Mutations in a minibinder against a carboxymuconolactone decarboxylase-like protein

The surface covered by this binder belongs to a carboxymuconolactone decarboxylase-like domain-containing protein and is built mostly from helices, with short stretches of loop. It offers nonpolar side chains to pack against, charged ones to pair with, and exposed backbone groups that can form hydrogen bonds. The binder is a helical miniprotein of 63 residues.

Target sequence: MTDFPSHDIDSAPDASKPLLENSQKAFGRLPGLHKVMAESPQVLEGYQVLHKLFTETAFDADEMTVVWQAINVEHECHYCVPAHTGIAKRMKVSDEISDALRDETALPTAKLEALRTFTLRMLRGRGNVTDAQMKEFFNAGYGHRAVLDVILGLAQKTMSNYINHVAETPLDEPVKPLAWTRGKTPVTA

Starting binder sequence: MRKLSFEEFEEIFSSDKAPLLLNEEAEKQLEEIIREEGKDNEYIASFSSAMLKQVRKRMEEMQ

Co-folded model of the target and the binder:
């Protein structure tokens, strides 16, 4: 049993209370992930800062969604994939992009596909990308800044993906219709 | 355009009325929200920055 506390503002450690108030104001409710993170004020604060910094990169809404969801899907985070599908809708990212990320099918542009590919190479290789893979990413129109910003996204989503795994964080009510399981070919008899 | 709160920006941006925000005054107001409210609330900064990026991108596409 994991039995991680799911804090409300009243139950949380004192240092987490203002951080949860920030979440309440920005989201209109407390995301389940933040309620779990509140047990560690440093985790909760670190996550908020990483999220802000990643959204302040040069990536646009489509690119942010590609980086986030490639990581969420590869980590099989059943909490984060629906949550970031909801965020993508709020940012006006098309359902075509979200569906391609969730189902691991072709993205609508070669540039977005190159971003997904590089993000997965960085993740699966634990940072050990080859010179050829790096050159391929640059040829798609990205630079050294984008390499570092992909790593920033990895830091953010690894934190949330792993926490959601160990805590078995329940899906937030507004995104339950977006529930996700990584696709598998049906077994035919 | 009147001064809008963060919540009003989010509500309009999420709706079919999002094109009403494709102007320089909305840009200016989003920058102010990031500076004033966003300094103490990383999520307000994050959502406002994402909206600002999208507004700027769409305005460039209109030129």

Every structure and every effect on binding described here is predicted by computation, not measured. Each variant is made from the best design so far, the incumbent, and compared with it. Mutations are always in the binder, and the starting design is the first incumbent.

The first variant, p.Asn41Gln, lengthens a binder loop residue that rests against target Asn22 and hydrogen bonds to its backbone. The result is a predicted loss. The variant cannot be placed on the target with confidence, so its contacts are unknown. Glutamine keeps the amide, but its extra methylene may carry that group past its partner.

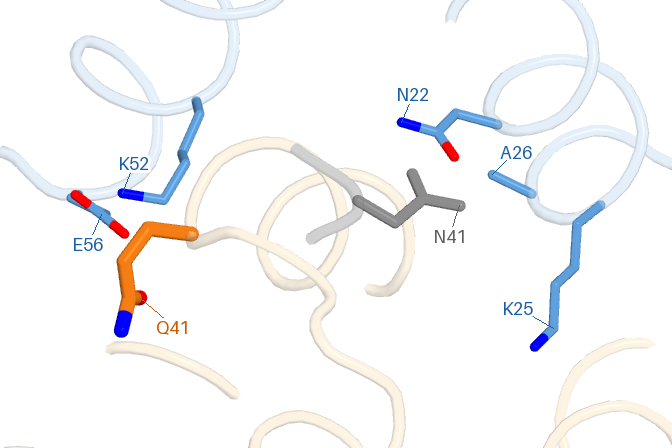
Close-up of p.Asn41Gln laid onto the incumbent's pose, with the old side chain gray, the new one orange and target residues, including Asn22, Lys25 and Ala26, blue. These views use one predicted model apiece and draw its polar contacts as dashes; the discussion ignores those that don't recur across predictions.

In the binder's fourth helix, p.Lys57Leu replaces a lysine that forms a salt bridge with target Asp60. Predicted binding is weaker, and no reliable bound arrangement emerges. Leucine cannot pair with a carboxylate, so the missing charge is a likely cause.

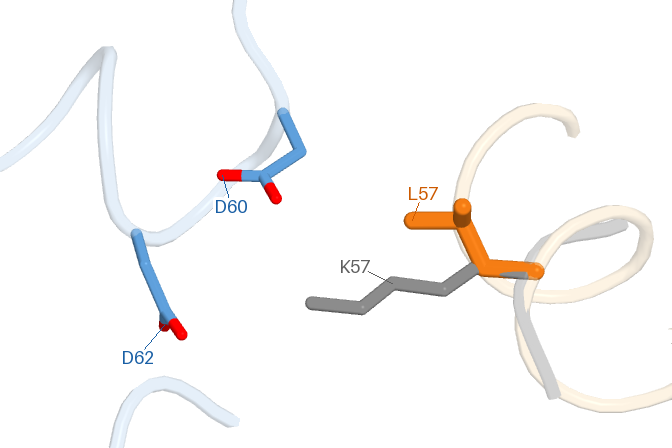
The mutation p.Lys57Leu, overlaid on the incumbent's pose beside target Asp60 and Asp62.

Phe47, on the same binder helix, lies against target Ala26, Phe27 and Arg90, and p.Phe47Asp exchanges its ring for a short acid. This variant is inferior by the score. Its placement is uncertain, but aspartate would offer little nonpolar surface, and its charge would be costly to shield from water.

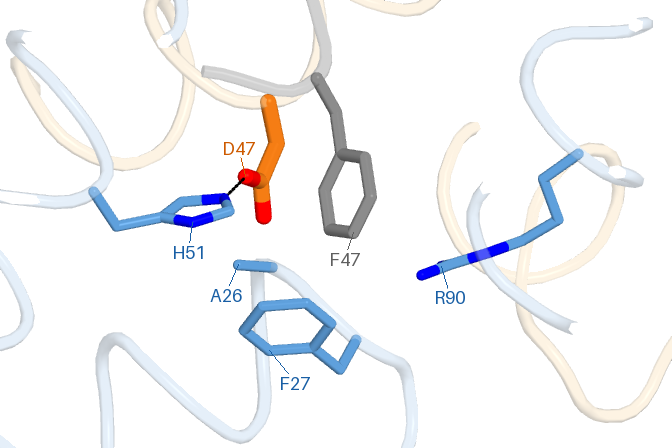
The site of p.Phe47Asp, with target Ala26, Phe27, His51 and Arg90.

With p.Asp40Ala, the change falls in the binder's third helix, where Asp40 uses its backbone to hydrogen bond to target Asn22. A predicted loss follows, without a dependable model of the complex. Alanine has the same backbone groups, so that contact alone does not explain the result.

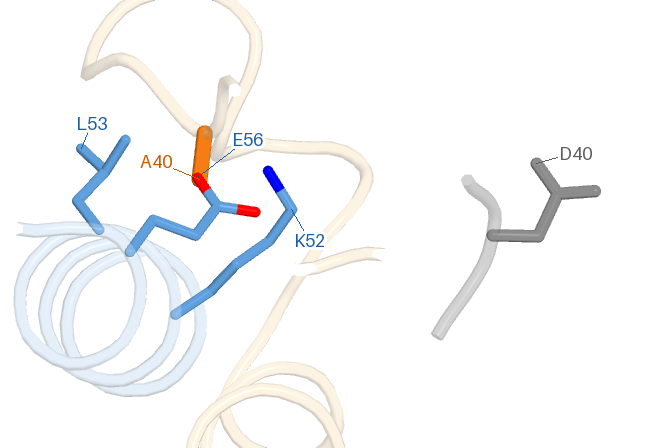
An overlay of p.Asp40Ala on the incumbent's pose, showing target Lys52, Leu53 and Glu56.

The mutation p.Asp40Ser puts a small polar side chain on that same backbone partner of target Asn22. Modelled binding is weaker than the incumbent's, and the binder's position is again unresolved. Since neither alanine nor serine stands in for aspartate, its charge or its influence on local conformation may matter.

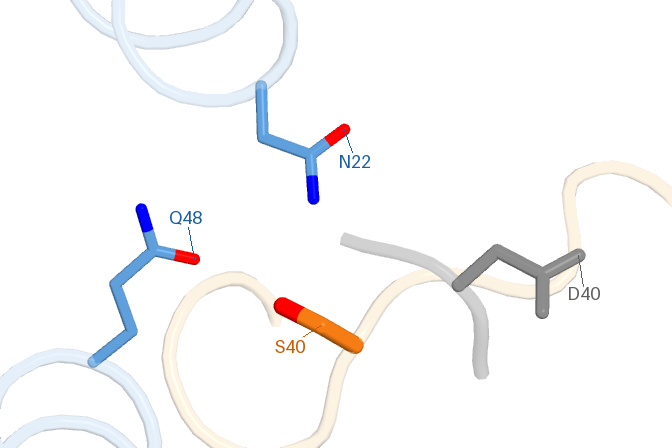
Target Asn22 and Gln48 near p.Asp40Ser, superimposed on the incumbent's pose.

Nearby, p.Gly38Glu adds an acidic side chain where the binder has no persistent contact with the target. The variant is inferior by the score and yields no trustworthy bound structure. Contacts offer no explanation, though glycine may permit a backbone shape near the helix end that glutamate disfavors.

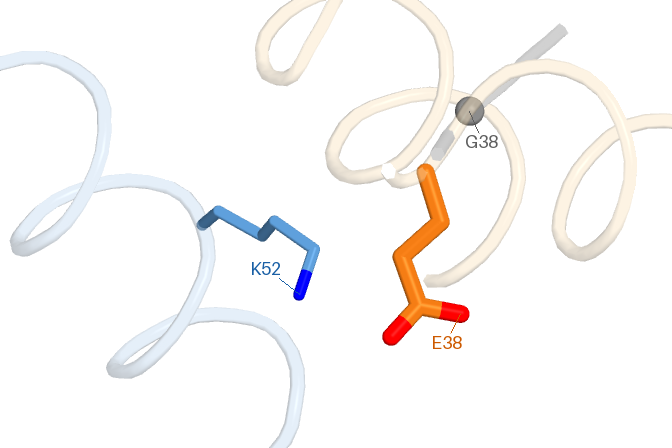
The mutation p.Gly38Glu, placed on the incumbent's pose with target Lys52.

Back in the fourth helix, p.Ala50Met enlarges a binder residue that touches only target Met91. This brings a predicted gain, and the variant becomes the incumbent. The methionine keeps that contact and reaches target Thr55, Met64 and Trp68, while binder Met51 also settles against target Met91. A long, flexible, nonpolar side chain probably fills space that alanine leaves empty.

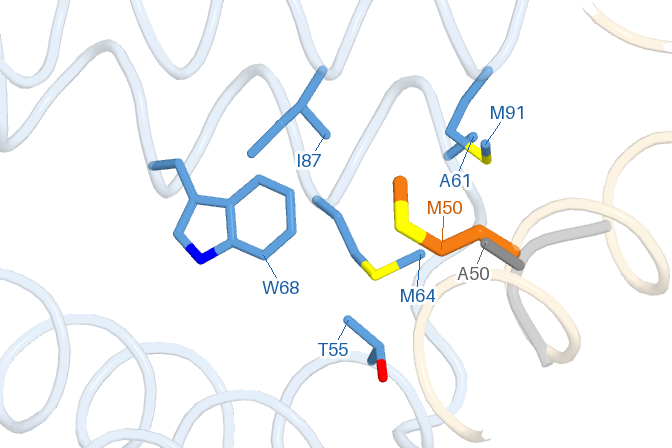
The site of p.Ala50Met among target Thr55, Ala61, Met64, Trp68, Ile87 and Met91.

In the binder's first helix, Phe13 leans on target Met91 and Lys92, and p.Phe13Asn makes it smaller and polar. Predicted binding weakens. Asparagine hydrogen bonds to the backbone of target Arg90 but gives up the ring's packing. The new bond apparently does not repay that loss, perhaps because both partners could already bond to water.

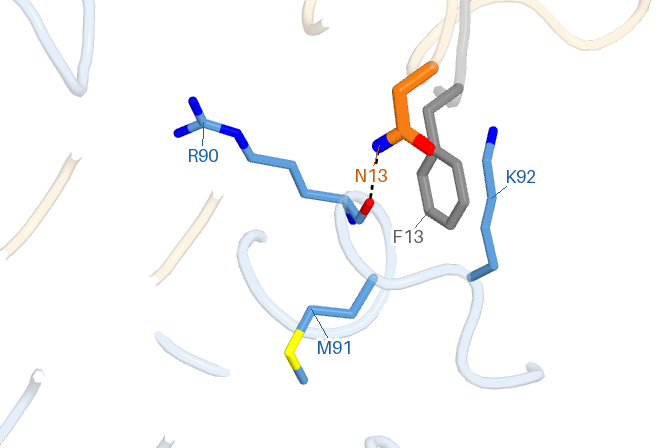
A view of p.Phe13Asn beside target Arg90, Met91 and Lys92.

The mutation p.Tyr43Leu alters a fourth-helix residue that contacts target Ser23, Ala26, Phe27, His34, Gln48 and His51, with a hydrogen bond to His34. The predicted gain is large, and Leu43 joins Met50 in the incumbent. Leucine gives up the hydrogen bond and the contact with target His51 but retains the other packing, and binder Met50 now reaches target Ala61. In this background, the smaller side chain may let the helix seat more comfortably.

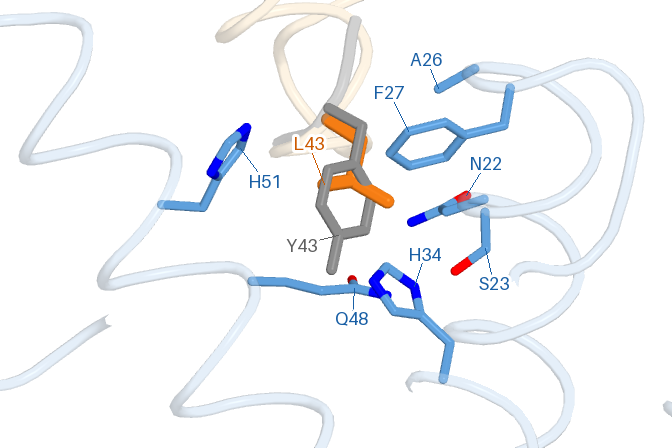
Target Ser23, Ala26, Phe27, His34, Gln48 and His51 around p.Tyr43Leu.

Binder Lys53 hydrogen bonds to the backbone of target Thr55, Thr57 and Phe59 and lies along target Met64. Changing it by p.Lys53Arg preserves the positive charge. The variant is far inferior by the score. Arginine bonds to the backbone of target Thr57, Ala58 and Phe59 and packs against Ala58 instead of Met64, while binder Gln54 loses its bond to the backbone of target Lys92. The target loop seems to suit lysine's compact ammonium group better than a broad, flat guanidinium.

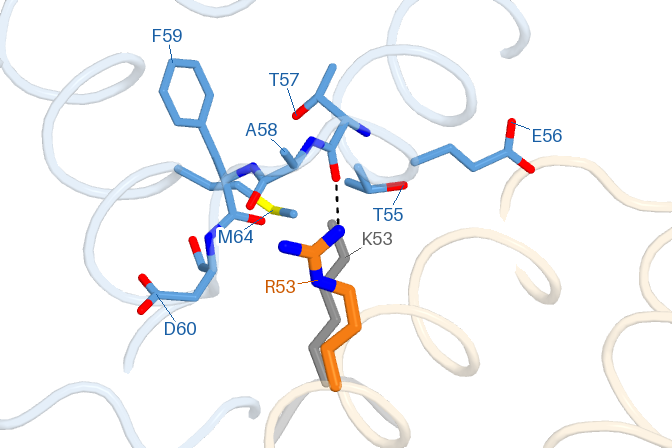
The mutation p.Lys53Arg with target Thr55, Thr57, Ala58, Phe59 and Met64.

In a binder loop, p.Ser15Gln replaces a serine whose backbone hydrogen bonds to target Lys92. Predicted binding is much weaker. Glutamine makes no lasting target contact, and binder Met50 parts from target Ala61. Because the lost bond comes from the backbone, the larger side chain probably acts indirectly, by changing how the loop sits.

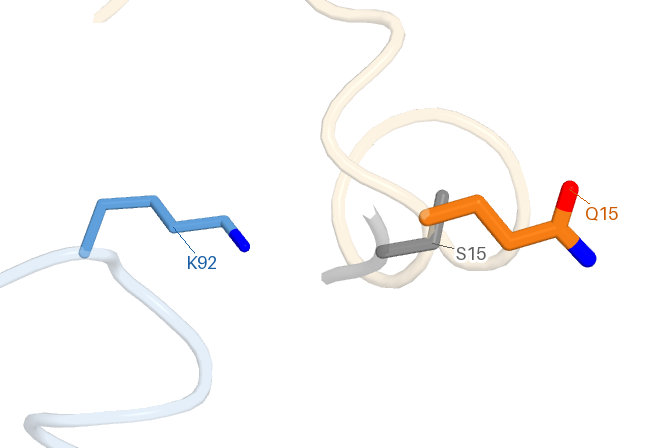
Close-up of p.Ser15Gln and target Lys92.

The mutation p.Phe47Gln puts a neutral amide in place of a ring that now contacts target Ala26, Phe27, Ile87, Arg90 and Met91. The outcome is a predicted loss. Glutamine holds on to target Phe27 alone. Binder Phe13 also loses target Met91 and Lys92, and binder Ser15 loses its bond to that lysine, suggesting that the ring helps position other parts of the interface.

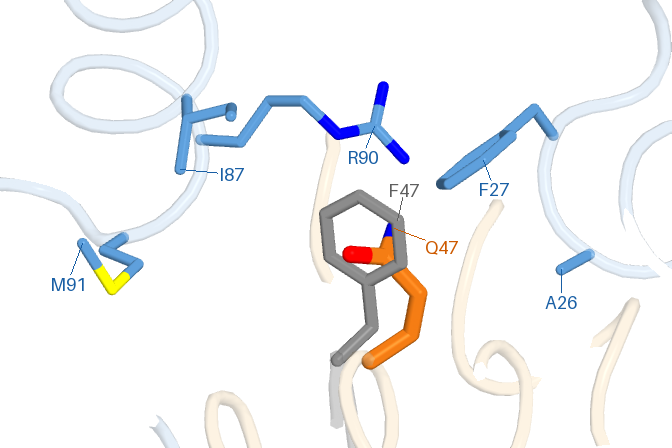
The site of p.Phe47Gln, with target Ala26, Phe27, Ile87, Arg90 and Met91.

Glu10, in the binder's first helix, packs against target Arg90 and forms a salt bridge with it; p.Glu10Met removes the charge. This variant is superior by the score, so Met10 is carried forward with Leu43 and Met50. The new side chain rests on target Met91. Binder Ser46 gains a hydrogen bond to the backbone of target Lys52 and loses one to target His51. Binder Glu37 loses its salt bridge to target Lys25, and binder Phe47 no longer touches target Arg90. Nonpolar packing may be worth more here than the ion pairs, although the contacts shift too widely to be sure.

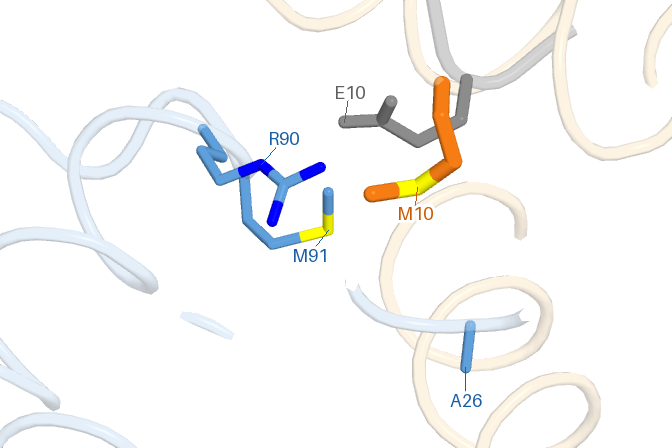
A view of p.Glu10Met with target Ala26, Arg90 and Met91.

On this incumbent, p.Leu43Tyr restores the starting residue where leucine touches target Ser23, Phe27, His34 and Gln48. Predicted binding is essentially unchanged, and leucine stays. Tyrosine keeps those contacts, adds target His51 and hydrogen bonds to target His34. Elsewhere, binder Glu7 pairs with target Lys25 and binder Ser46 bonds to target Thr55, while binder Asn41 loses a bond to target Asn22. Leucine's earlier advantage thus appears to depend on context, since the two comparisons differ in whether binder position 10 holds glutamate or methionine.

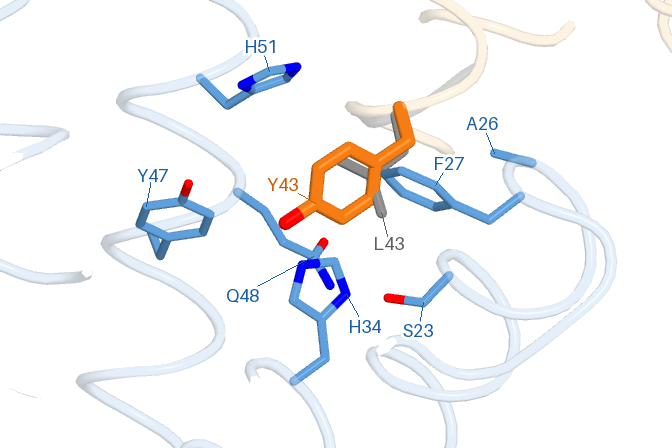
Target Ser23, Phe27, His34, Gln48 and His51 around p.Leu43Tyr.

With p.Phe47His, a smaller, more polar ring replaces the one lying against target Ala26, Phe27 and Met91. A large predicted loss results. Histidine retains only target Phe27. Binder Leu43 picks up target Ala26, but binder Ser14 and Gln54 lose hydrogen bonds to target Lys92, and binder Met50 loses target Ala61. Taken with aspartate and glutamine, this suggests that the site needs nonpolar bulk and that aromaticity alone is insufficient.

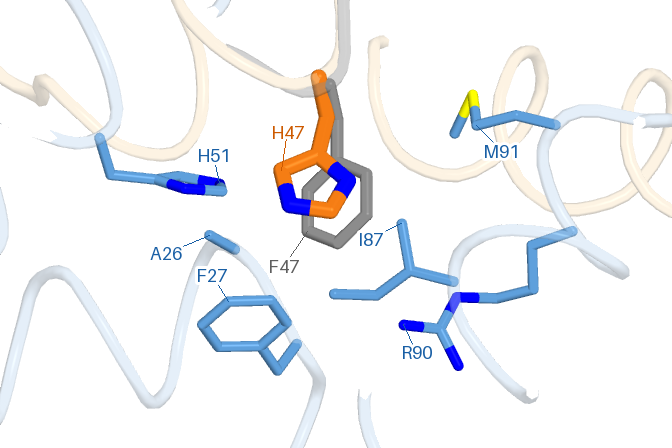
The mutation p.Phe47His among target Ala26, Phe27, His51, Ile87, Arg90 and Met91.

The mutation p.Met10Gly strips away a binder side chain that rests on target Met91. Computed binding is weaker. Glycine has no stable target contact, and binder Ser14, Ser46 and Met50 lose their links to target Lys92, Lys52 and Ala61, respectively. Binder Leu43 gains target Ala26 and binder Phe47 regains target Arg90, evidently without making up the difference. Lost packing is a plausible cause, as is glycine's tendency to destabilize helices.

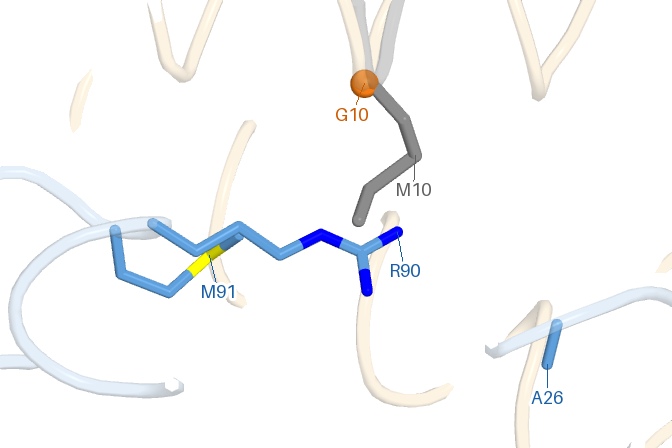
Close-up of p.Met10Gly with target Ala26, Arg90 and Met91.

Binder Ser46 hydrogen bonds to the backbone of target Lys52 and touches target Thr55; p.Ser46Ile gives it a branched nonpolar side chain. By the score, the variant is greatly inferior. Isoleucine contacts target His51, Lys52 and Thr55 but lacks the hydrogen bond. Although binder Leu43 gains target Ala26, binder Ile44 and Phe47 both lose it, and binder Asn41 loses a bond to target Asn22. The added bulk may wedge the helix away from a surface that serine lets it approach closely.

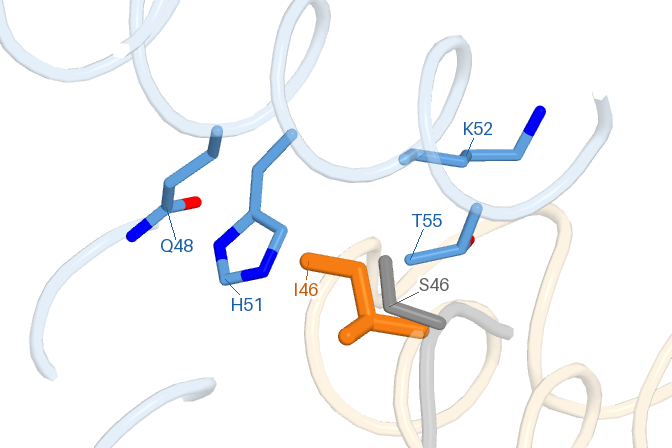
The site of p.Ser46Ile beside target Gln48, His51, Lys52 and Thr55.

The best design overall is p.Glu10Met/p.Tyr43Leu/p.Ala50Met. Its predicted binding is much stronger than that of the starting design, and its interface is modelled with confidence.

Final binder sequence: MRKLSFEEFMEIFSSDKAPLLLNEEAEKQLEEIIREEGKDNELIASFSSMMLKQVRKRMEEMQ

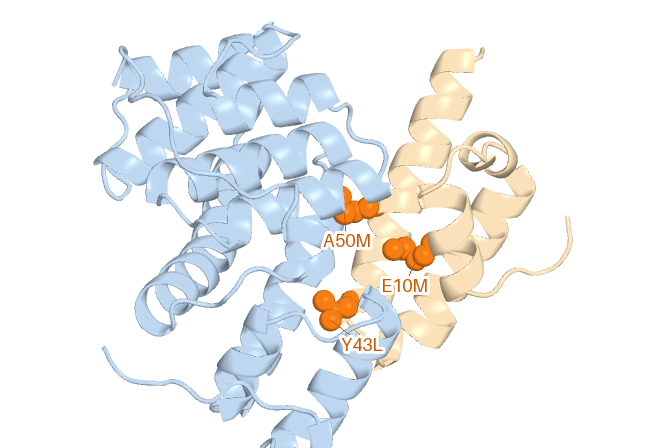
The whole final complex, with the target pale blue, the binder pale orange and the side chains of p.Glu10Met/p.Tyr43Leu/p.Ala50Met as orange spheres.

Against this target, the predictions favor a nonpolar core carried by the binder's fourth helix and supported by its first. Phenylalanine at binder position 47 covers target Ala26, Phe27 and Met91, and methionine at position 50 reaches toward target Met64, Trp68 and Ile87. Binder Met10 and Phe13 add further packing around target Met91. At binder position 43, leucine is favored alongside Glu10, but tyrosine does about as well once Met10 is present.

Around that core, the predictions favor polar binder residues of particular size and shape: serine at 46 where the helix runs close to the target, lysine at 53 for the backbone of the target loop, a positive charge at 57 for target Asp60 and Asp62, and serine at 15 beside target Lys92. They also favor keeping binder Gly38, Asp40 and Asn41, though the structural reasons there, as at position 57, are less certain. The changes to avoid are polar replacements for either interface phenylalanine, glycine at 10, and added bulk at 15 or 46. Even seemingly conservative swaps, such as arginine at 53 or glutamine at 41, carry a predicted cost.